User: The target is a fumarylacetoacetase-like C-terminal domain-containing protein from Rhodobacterales: MNIGSFLHRDQALYGVFNGETVAPASPGLIAQYPTLRDLLDAEKSEALKGSVNLSATIPIAEITFQPPIPNPRKIICVGMNYPKPYPVDGVAPPSPEHIILFGKEIETLVGHGATLEVPRGTPADSFDYEGEIAVVIGKTARHVTPVQAMDHVLGYAPFNDGSVREWQKHSIYAGKNFANSGSWGPWIATANDLPPVEDLHLTVTLNGETLQSAYGQEMIFSLPEQIAYASSLFTLYPGDVIATGSPDGTGGSRVPKRYLRAHDVLTISIQGIGTLSNAVS

The starting design is a 71-residue minibinder: GRRRRRLRRFLRGIGSGRYFEYLVNILEKLLKKNPNLTRDEAKEYMEKFVDEDYTFEFELTFNEMFRILKQ

Here is the predicted structure of the unmutated complex.
Amino acid sequence: MNIGSFLHRDQALYGVFNGETVAPASPGLIAQYPTLRDLLDAEKSEALKGSVNLSATIPIAEITFQPPIPNPRKIICVGMNYPKPYPVDGVAPPSPEHIILFGKEIETLVGHGATLEVPRGTPADSFDYEGEIAVVIGKTARHVTPVQAMDHVLGYAPFNDGSVREWQKHSIYAGKNFANSGSWGPWIATANDLPPVEDLHLTVTLNGETLQSAYGQEMIFSLPEQIAYASSLFTLYPGDVIATGSPDGTGGSRVPKRYLRAHDVLTISIQGIGTLSNAVS
Amino acid sequence: GRRRRRLRRFLRGIGSGRYFEYLVNILEKLLKKNPNLTRDEAKEYMEKFVDEDYTFEFELTFNEMFRILKQ
Repeated sequence: MNIGSFLHRDQALYGVFNGETVAPASPGLIAQYPTLRDLLDAEKSEALKGSVNLSATIPIAEITFQPPIPNPRKIICVGMNYPKPYPVDGVAPPSPEHIILFGKEIETLVGHGATLEVPRGTPADSFDYEGEIAVVIGKTARHVTPVQAMDHVLGYAPFNDGSVREWQKHSIYAGKNFANSGSWGPWIATANDLPPVEDLHLTVTLNGETLQSAYGQEMIFSLPEQIAYASSLFTLYPGDVIATGSPDGTGGSRVPKRYLRAHDVLTISIQGIGTLSNAVS
Repeated sequence: GRRRRRLRRFLRGIGSGRYFEYLVNILEKLLKKNPNLTRDEAKEYMEKFVDEDYTFEFELTFNEMFRILKQ
């Protein structure tokens, strides 16, 4: 099931996506659970299968996509979670000894089809993409073990961890939290309808050129490890987002460097889920 | 040696100590082959080996790593 949030004629809705249409949640369901997060908090996501109005489907061309959960309690990102090639002397850099975890503010993320905002001034000179598999929490997790962790997953979505590399030298927070610099969507594909996360294929293109390609099995810290770790710090609530790391091929890692520029088109695809697409302003 | 003990002491408490020992090894080789490099030239060279998620820690530590290795 592909679920997400959108605007139609300025009304905030959520529903089930199928090809080029979306079936909105019924007026009764939205009256009780005004946002998709409210539905997830009540553990009623399965109610969407019976509560959508198939006779009232809306063409995707008529909607504005939002982030699939526009109001998560938190957005957590994992850094340095994929192996990097080492072109000098054939020795790879060591993996991190501990999970690198940082947060992104809600204001940093736009939905599918929206414009990524080029930062004003010199931050524009190092504006970069990171394609990632995002994981959405479907059931409250606190102090869960890795064995228990996957029971708490709702599903997955493409994610762009938009970055300003020169500001990362100030702090991770400064480089990762420019307004409208990243995105995720178009929707969440529920995990029950997909292969294991290890088999998911992430692909990033810029103006049609493939710049990143990796499978979830390449993660250094597995998704169960990430969920267990994060749940030991605080409660993971339904609708919380974990961006699970980006593979090799970011613009800043390339020779020559290839940062985002106005009029670029970035896509991030996960096989079996969908394609997140954003123009750069 | 003495320089390595000073470097380990300086880098103690960085949660990525193995990664920074890896960077120190690269910098030491660079300076051995190129003893006349300026600090800024060495820093620019080293930046291609620094993971984007460690750039803040690199900014905090590079000047001292360079100073210790040049002694």

Where do they meet?

Expert: The binder's second helix lies along a proline-rich target loop, from Y86 to E97. Binder loop residues 51–54 sit by the target's M80, R165 and Q168, and the flanking helices reach the target's K169–S171. Every structure and binding outcome here is a computational prediction, with nothing measured. Each trial makes swaps in the parent, the best binder design so far.

User: What does I26→M + E52→I + T55→I do?

Expert: It is predicted to impair binding. Binder E52 has a salt bridge to the target's R165 and hydrogen bonds to its Q168 and T250, while I26 and T55 touch little. The variant cannot be placed reliably, so its contacts are unknown.

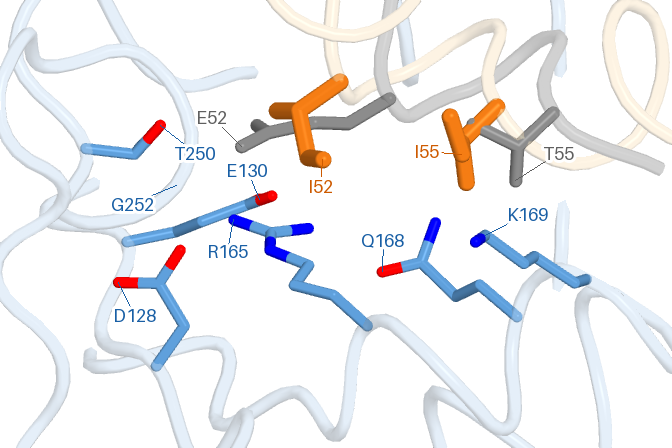
E52→I + T55→I near the target's R165, Q168 and K169, with old side chains gray, new ones orange and target residues blue. Here and below, any dashes link polar atoms that lie close in one sampled model; the text follows the consensus of the predictions, so the two can differ.

User: And I26→Y + E52→L?

Expert: Computed binding goes down. Binder L52 still rests against the target's R165 but gives up the salt bridge and the bond to T250. Binder Y26 only grazes the target's D89. Either swap could be responsible.

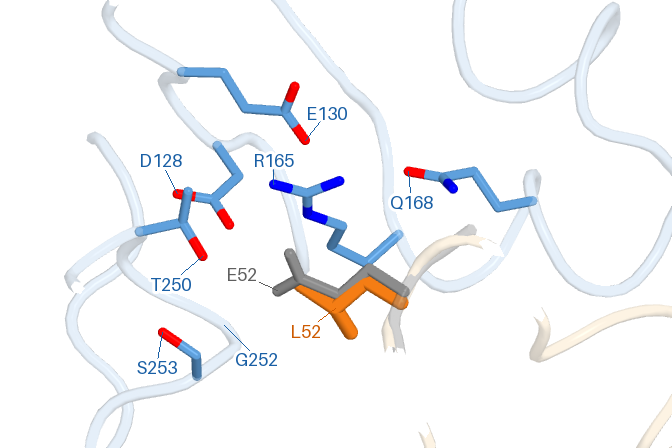
E52→L beside the target's R165, Q168 and T250.

User: What about I26→L + E52→D + Y54→F?

Expert: This is a poorer predicted binder, with no dependable placement. Binder residue 52 stays acidic but shortens, and residue 54, which lies against the target's M80 and I100 in the parent, loses its hydroxyl. Their effects cannot be separated from that of I26→L.

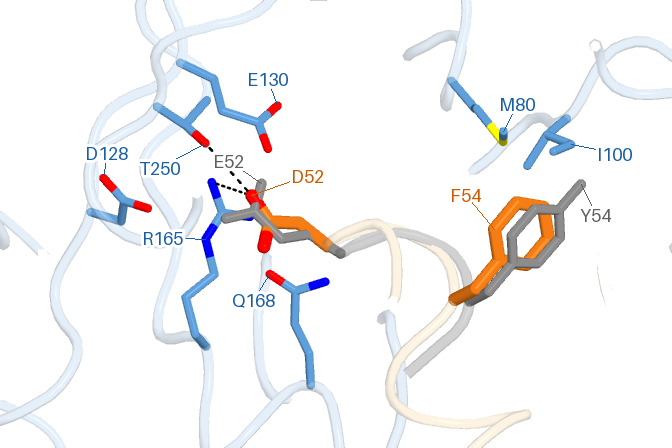
E52→D + Y54→F with the target's M80, I100 and R165.

User: How does R18→D + E47→D fare?

Expert: It is expected to hurt. Binder R18 pairs with the target's E97, whereas D18 puts acid against acid. That repulsion is the likelier cause, since binder D47 keeps the salt bridge to the target's K169.

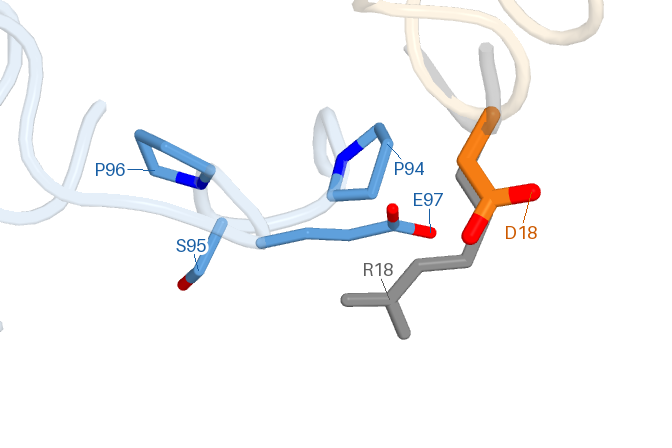
R18→D next to the target's P96 and E97.

User: What happens with S16→E + Y22→W?

Expert: The pair is predicted to improve binding and becomes the parent. Binder S16 only brushes the target's E97, but E16 lies against P96 and E97 and hydrogen-bonds to the backbone of E97 and H98, despite the nearby negative charge. Binder W22 keeps tyrosine's contacts with the target's Y86, P93 and P94 and adds a hydrogen bond to A92's backbone. Broad aromatic rings suit prolines, and backbone bonds may steady the loop, so both swaps could contribute.

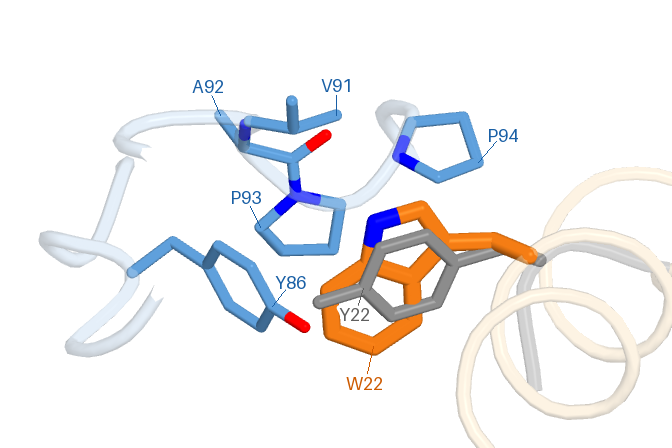
Y22→W against the target's Y86, A92, P93 and P94.

User: And K29→I + E47→K + E59→L?

Expert: That design is less likely to bind, by the model. Binder residue 29 loses its salt bridge to the target's D89, and residue 47 goes from attracting the target's K169 to repelling it. Binder L59 still touches that lysine, so the lost charge pairs seem the likely problem.

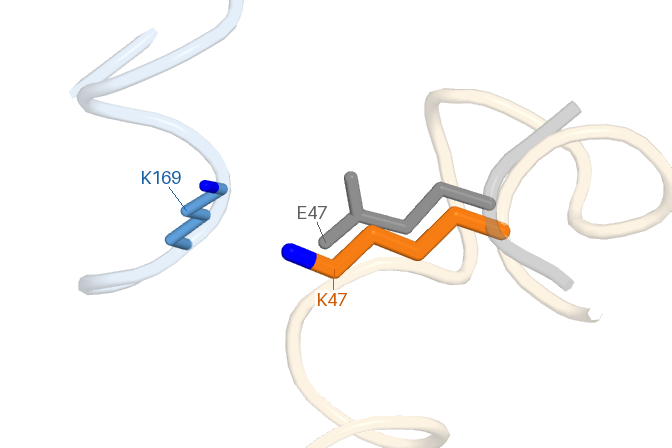
E47→K near the target's K169.

User: What does Y19→N + F49→Y + F56→M give?

Expert: Computed binding drops sharply, and the complex is too uncertain to read. Three aromatic contacts change together: binder Y19 on the target's M80, P93 and P94, F49 on its Y86–V88, and F56 on its K169–S171. Losing two rings may remove important packing, but no swap is isolated.

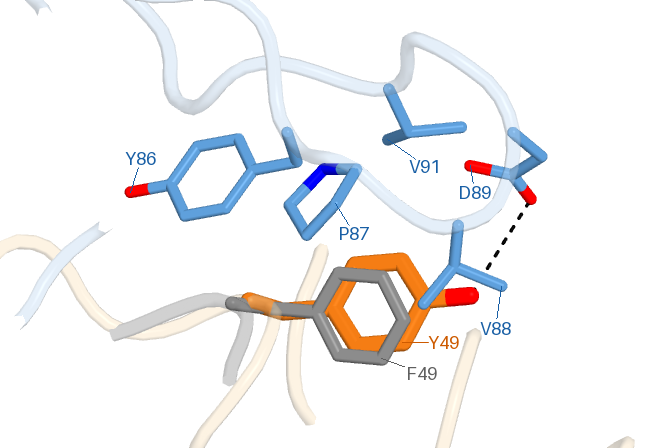
F49→Y by the target's Y86, P87 and V88.

User: How about F49→H + E52→P + T55→A?

Expert: It is a far better predicted binder, and all three swaps carry forward. Binder P52 keeps the contact with the target's R165 and the backbone bond to Q168. It gives up glutamate's salt bridge and side-chain hydrogen bonds, but also its repulsion from the target's D128 and E130. Charge relief is not an obvious full explanation, since leucine offers it too; proline may also stiffen the binder loop. Binder A55 settles against the target's K169, H49 touches only V88, and binder D53 gains a hydrogen bond to Q168. The credit belongs to the set.

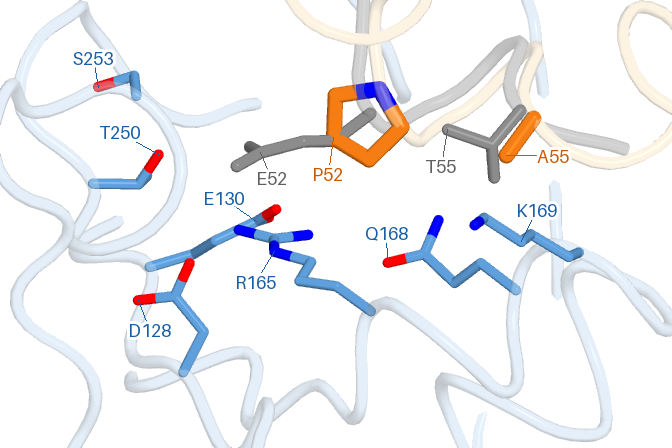
E52→P + T55→A among the target's D128, E130, R165, Q168 and K169.

User: What follows from I26→V + D53→F?

Expert: The model makes binding much less likely. Binder V26 keeps isoleucine's contact with the target's V88. Binder F53 reaches the target's I100 and I172 but cannot make aspartate's hydrogen bonds to Q168 and the M80 backbone, suggesting that this spot needs polar bonding more than bulk. Binder E16 also loses its hold on the target's E97.

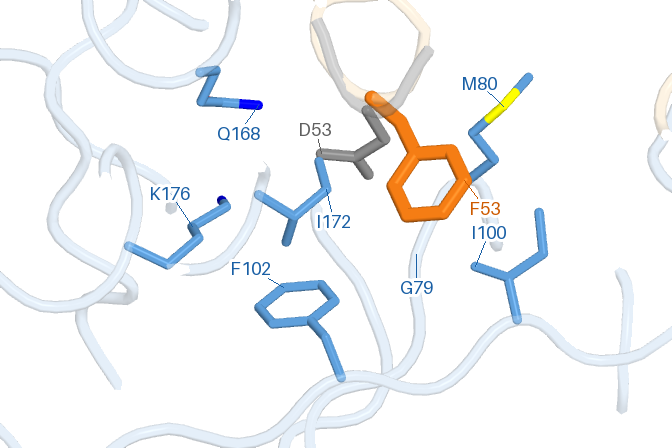
D53→F among the target's M80, I100, Q168 and I172.

User: And Y54→F + L60→Q?

Expert: Computed binding is about the same, so the parent stays. Binder F54 touches the target's M80 and I100 as tyrosine does, so the hydroxyl looks dispensable, and residue 60 has no lasting contact either way. Contacts with the target's V88 and D89 lapse without evident cost.

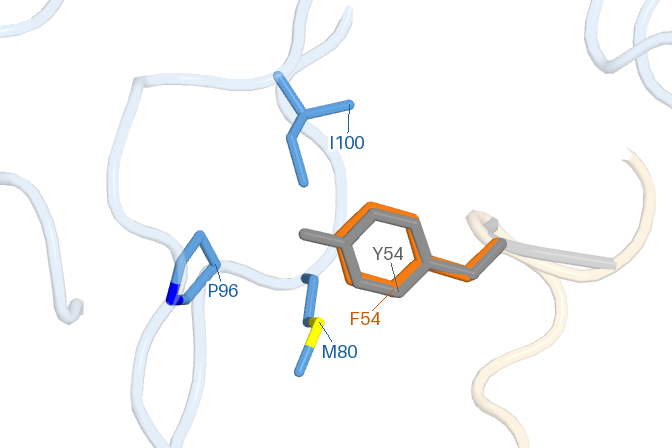
Y54→F beside the target's M80 and I100.

User: What about K48→E + Y54→L?

Expert: This is expected to help, and it becomes the parent. Binder residue 48, previously without a stable partner, forms a salt bridge with the target's K257. The smaller L54 leaves the target's I100 but stays on M80, and binder D53 gains a salt bridge to the target's K176. Either new charge pair might contribute.

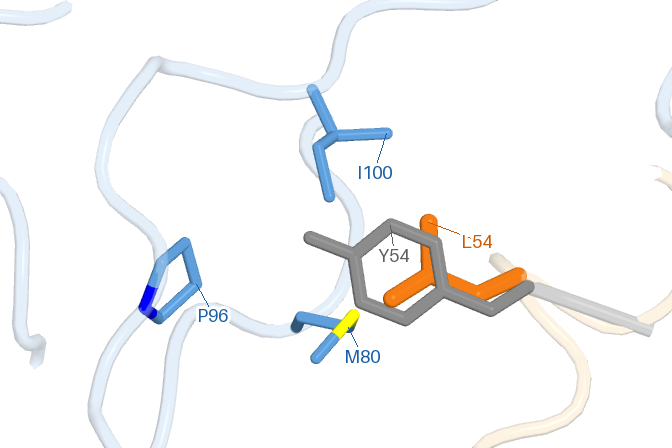
Y54→L beside the target's M80 and I100.

User: How does E48→Q + D53→N + E57→I do?

Expert: It is a much poorer predicted binder, with no trustworthy bound arrangement. Neutral amides replace the binder acids that pair with the target's K257 and K176, a plausible cause. Binder E57 has no regular target contact, though replacing it could affect the binder itself.

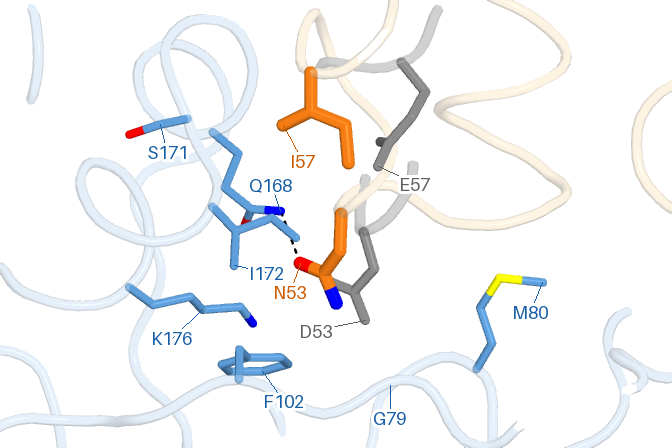
D53→N + E57→I with the target's M80, Q168 and K176.

User: And E16→I + E47→P + A55→V?

Expert: Computed binding falls a long way. Binder I16 cannot make glutamate's hydrogen bonds to the target's E97 and H98 backbone. Binder P47 loses the salt bridge to the target's K169 and may distort its own helix, and neighbouring E48 loses the target's K257. Binder V55 adds contact with the target's Q168, but the losses appear to dominate.

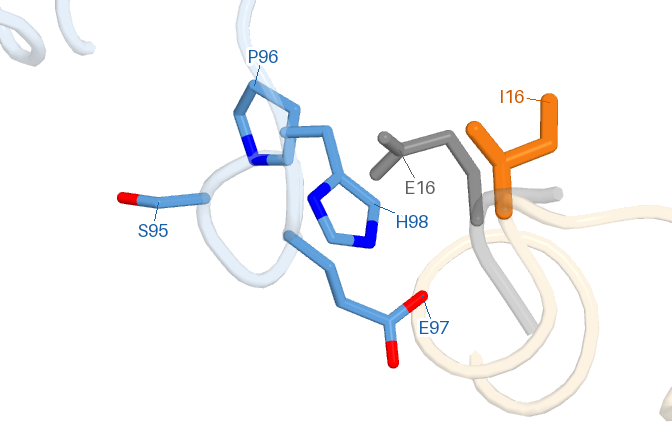
E16→I by the target's P96, E97 and H98.

User: What does E16→D + I26→L do?

Expert: It is predicted to impair binding. Binder D16, perhaps too short, loses the bonds to the target's backbone while remaining near negatively charged E97. Binder L26 still touches the target's V88, but W22 loses its bond to the target's A92, so either swap may matter.

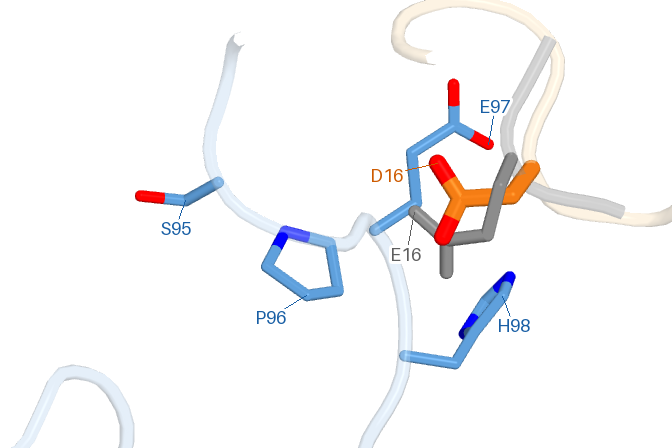
E16→D near the target's P96, E97 and H98.

User: How about E16→H + G17→K?

Expert: The model sees little difference, and the parent is kept. Binder H16 trades the backbone bonds for contact with the target's I100 and avoids the repulsion from E97, which may balance out. Binder K17 retains glycine's backbone bond to the target's E97, and binder H49 gains a hydrogen bond to the target's Y86.

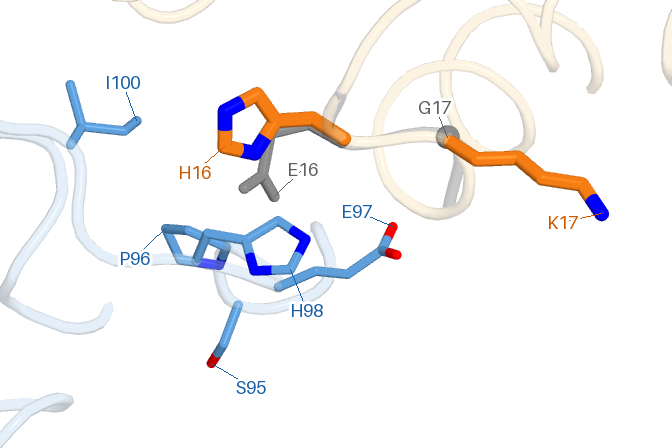
E16→H + G17→K with the target's E97, H98 and I100.

User: And E47→D + E48→L?

Expert: Predicted binding holds roughly level, so neither swap is carried forward. Binder D47 still pairs with the target's K169, while L48 abandons the target's K257. That second salt bridge therefore looks optional, which hints that the gain from K48→E + Y54→L has another source.

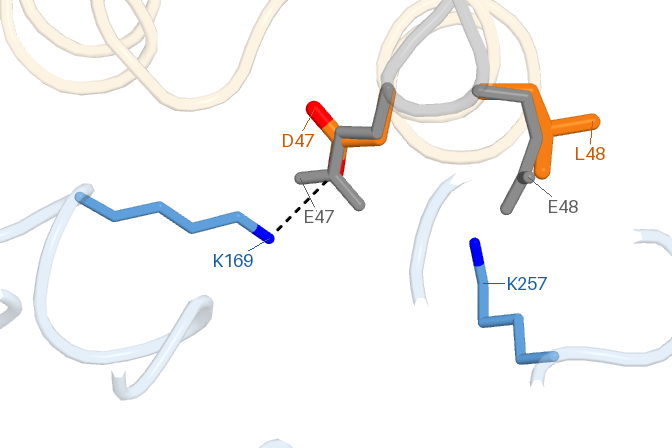
E47→D + E48→L with the target's K169 and K257.

User: What happens with W22→Q + E59→F?

Expert: The pair is expected to hurt. Binder Q22 keeps the bond to the target's A92 backbone and touches Y86 and P94, but loses tryptophan's packing against V88, V91 and P93. Binder F59 only skims the target's K169, which glutamate lies against. Reduced packing at either place could explain it.

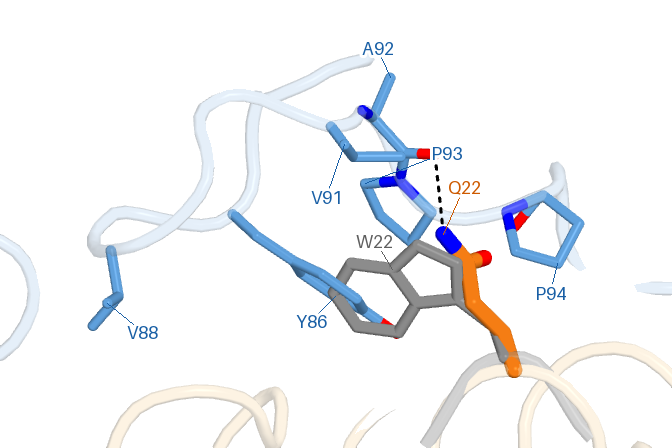
W22→Q along the target's V88, V91, A92, P93 and P94.

User: Which design comes out best?

Expert: The one carrying S16→E + Y22→W + K48→E + F49→H + E52→P + Y54→L + T55→A. It is a far better predicted binder than the start, and its interface is modelled with confidence.

Its sequence is: GRRRRRLRRFLRGIGEGRYFEWLVNILEKLLKKNPNLTRDEAKEYMEEHVDPDLAFEFELTFNEMFRILKQ

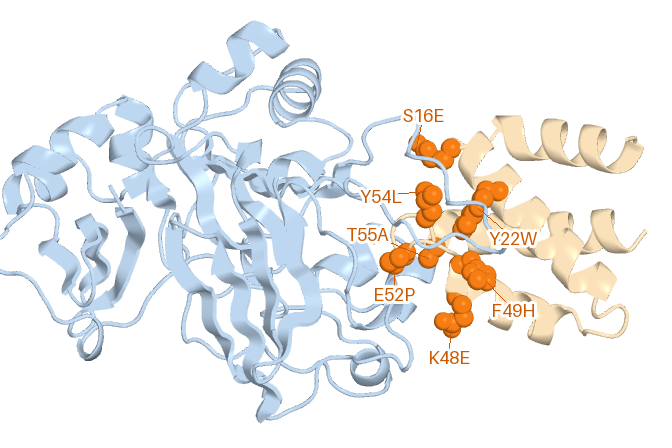
The whole final complex, with the target pale blue, the binder pale orange and side chains that differ from the start as orange spheres.

User: So what does this target want from a binder?

Expert: The predictions favor aromatic cover for the target's proline-rich loop, from binder W22 and Y19, with F56 over the target's K169–S171. At binder position 16, they favor glutamate reaching the target's backbone, though histidine is tolerated alongside K17.

In the binder loop, they favor P52 by the target's R165, aspartate at 53 bonding to the target's M80, Q168 and K176, and leucine at 54 on M80, followed by a small A55. Around the edge, they favor an acid at binder position 47 for the target's K169 and lysine at 29 for its D89.

Because swaps come in groups, each preference is an inference. The predictions argue against an acid at binder position 18, lysine or proline at 47, isoleucine or aspartate at 16, removing the rings at 19, 22 and 56, and replacing D53 with a bulky or neutral side chain.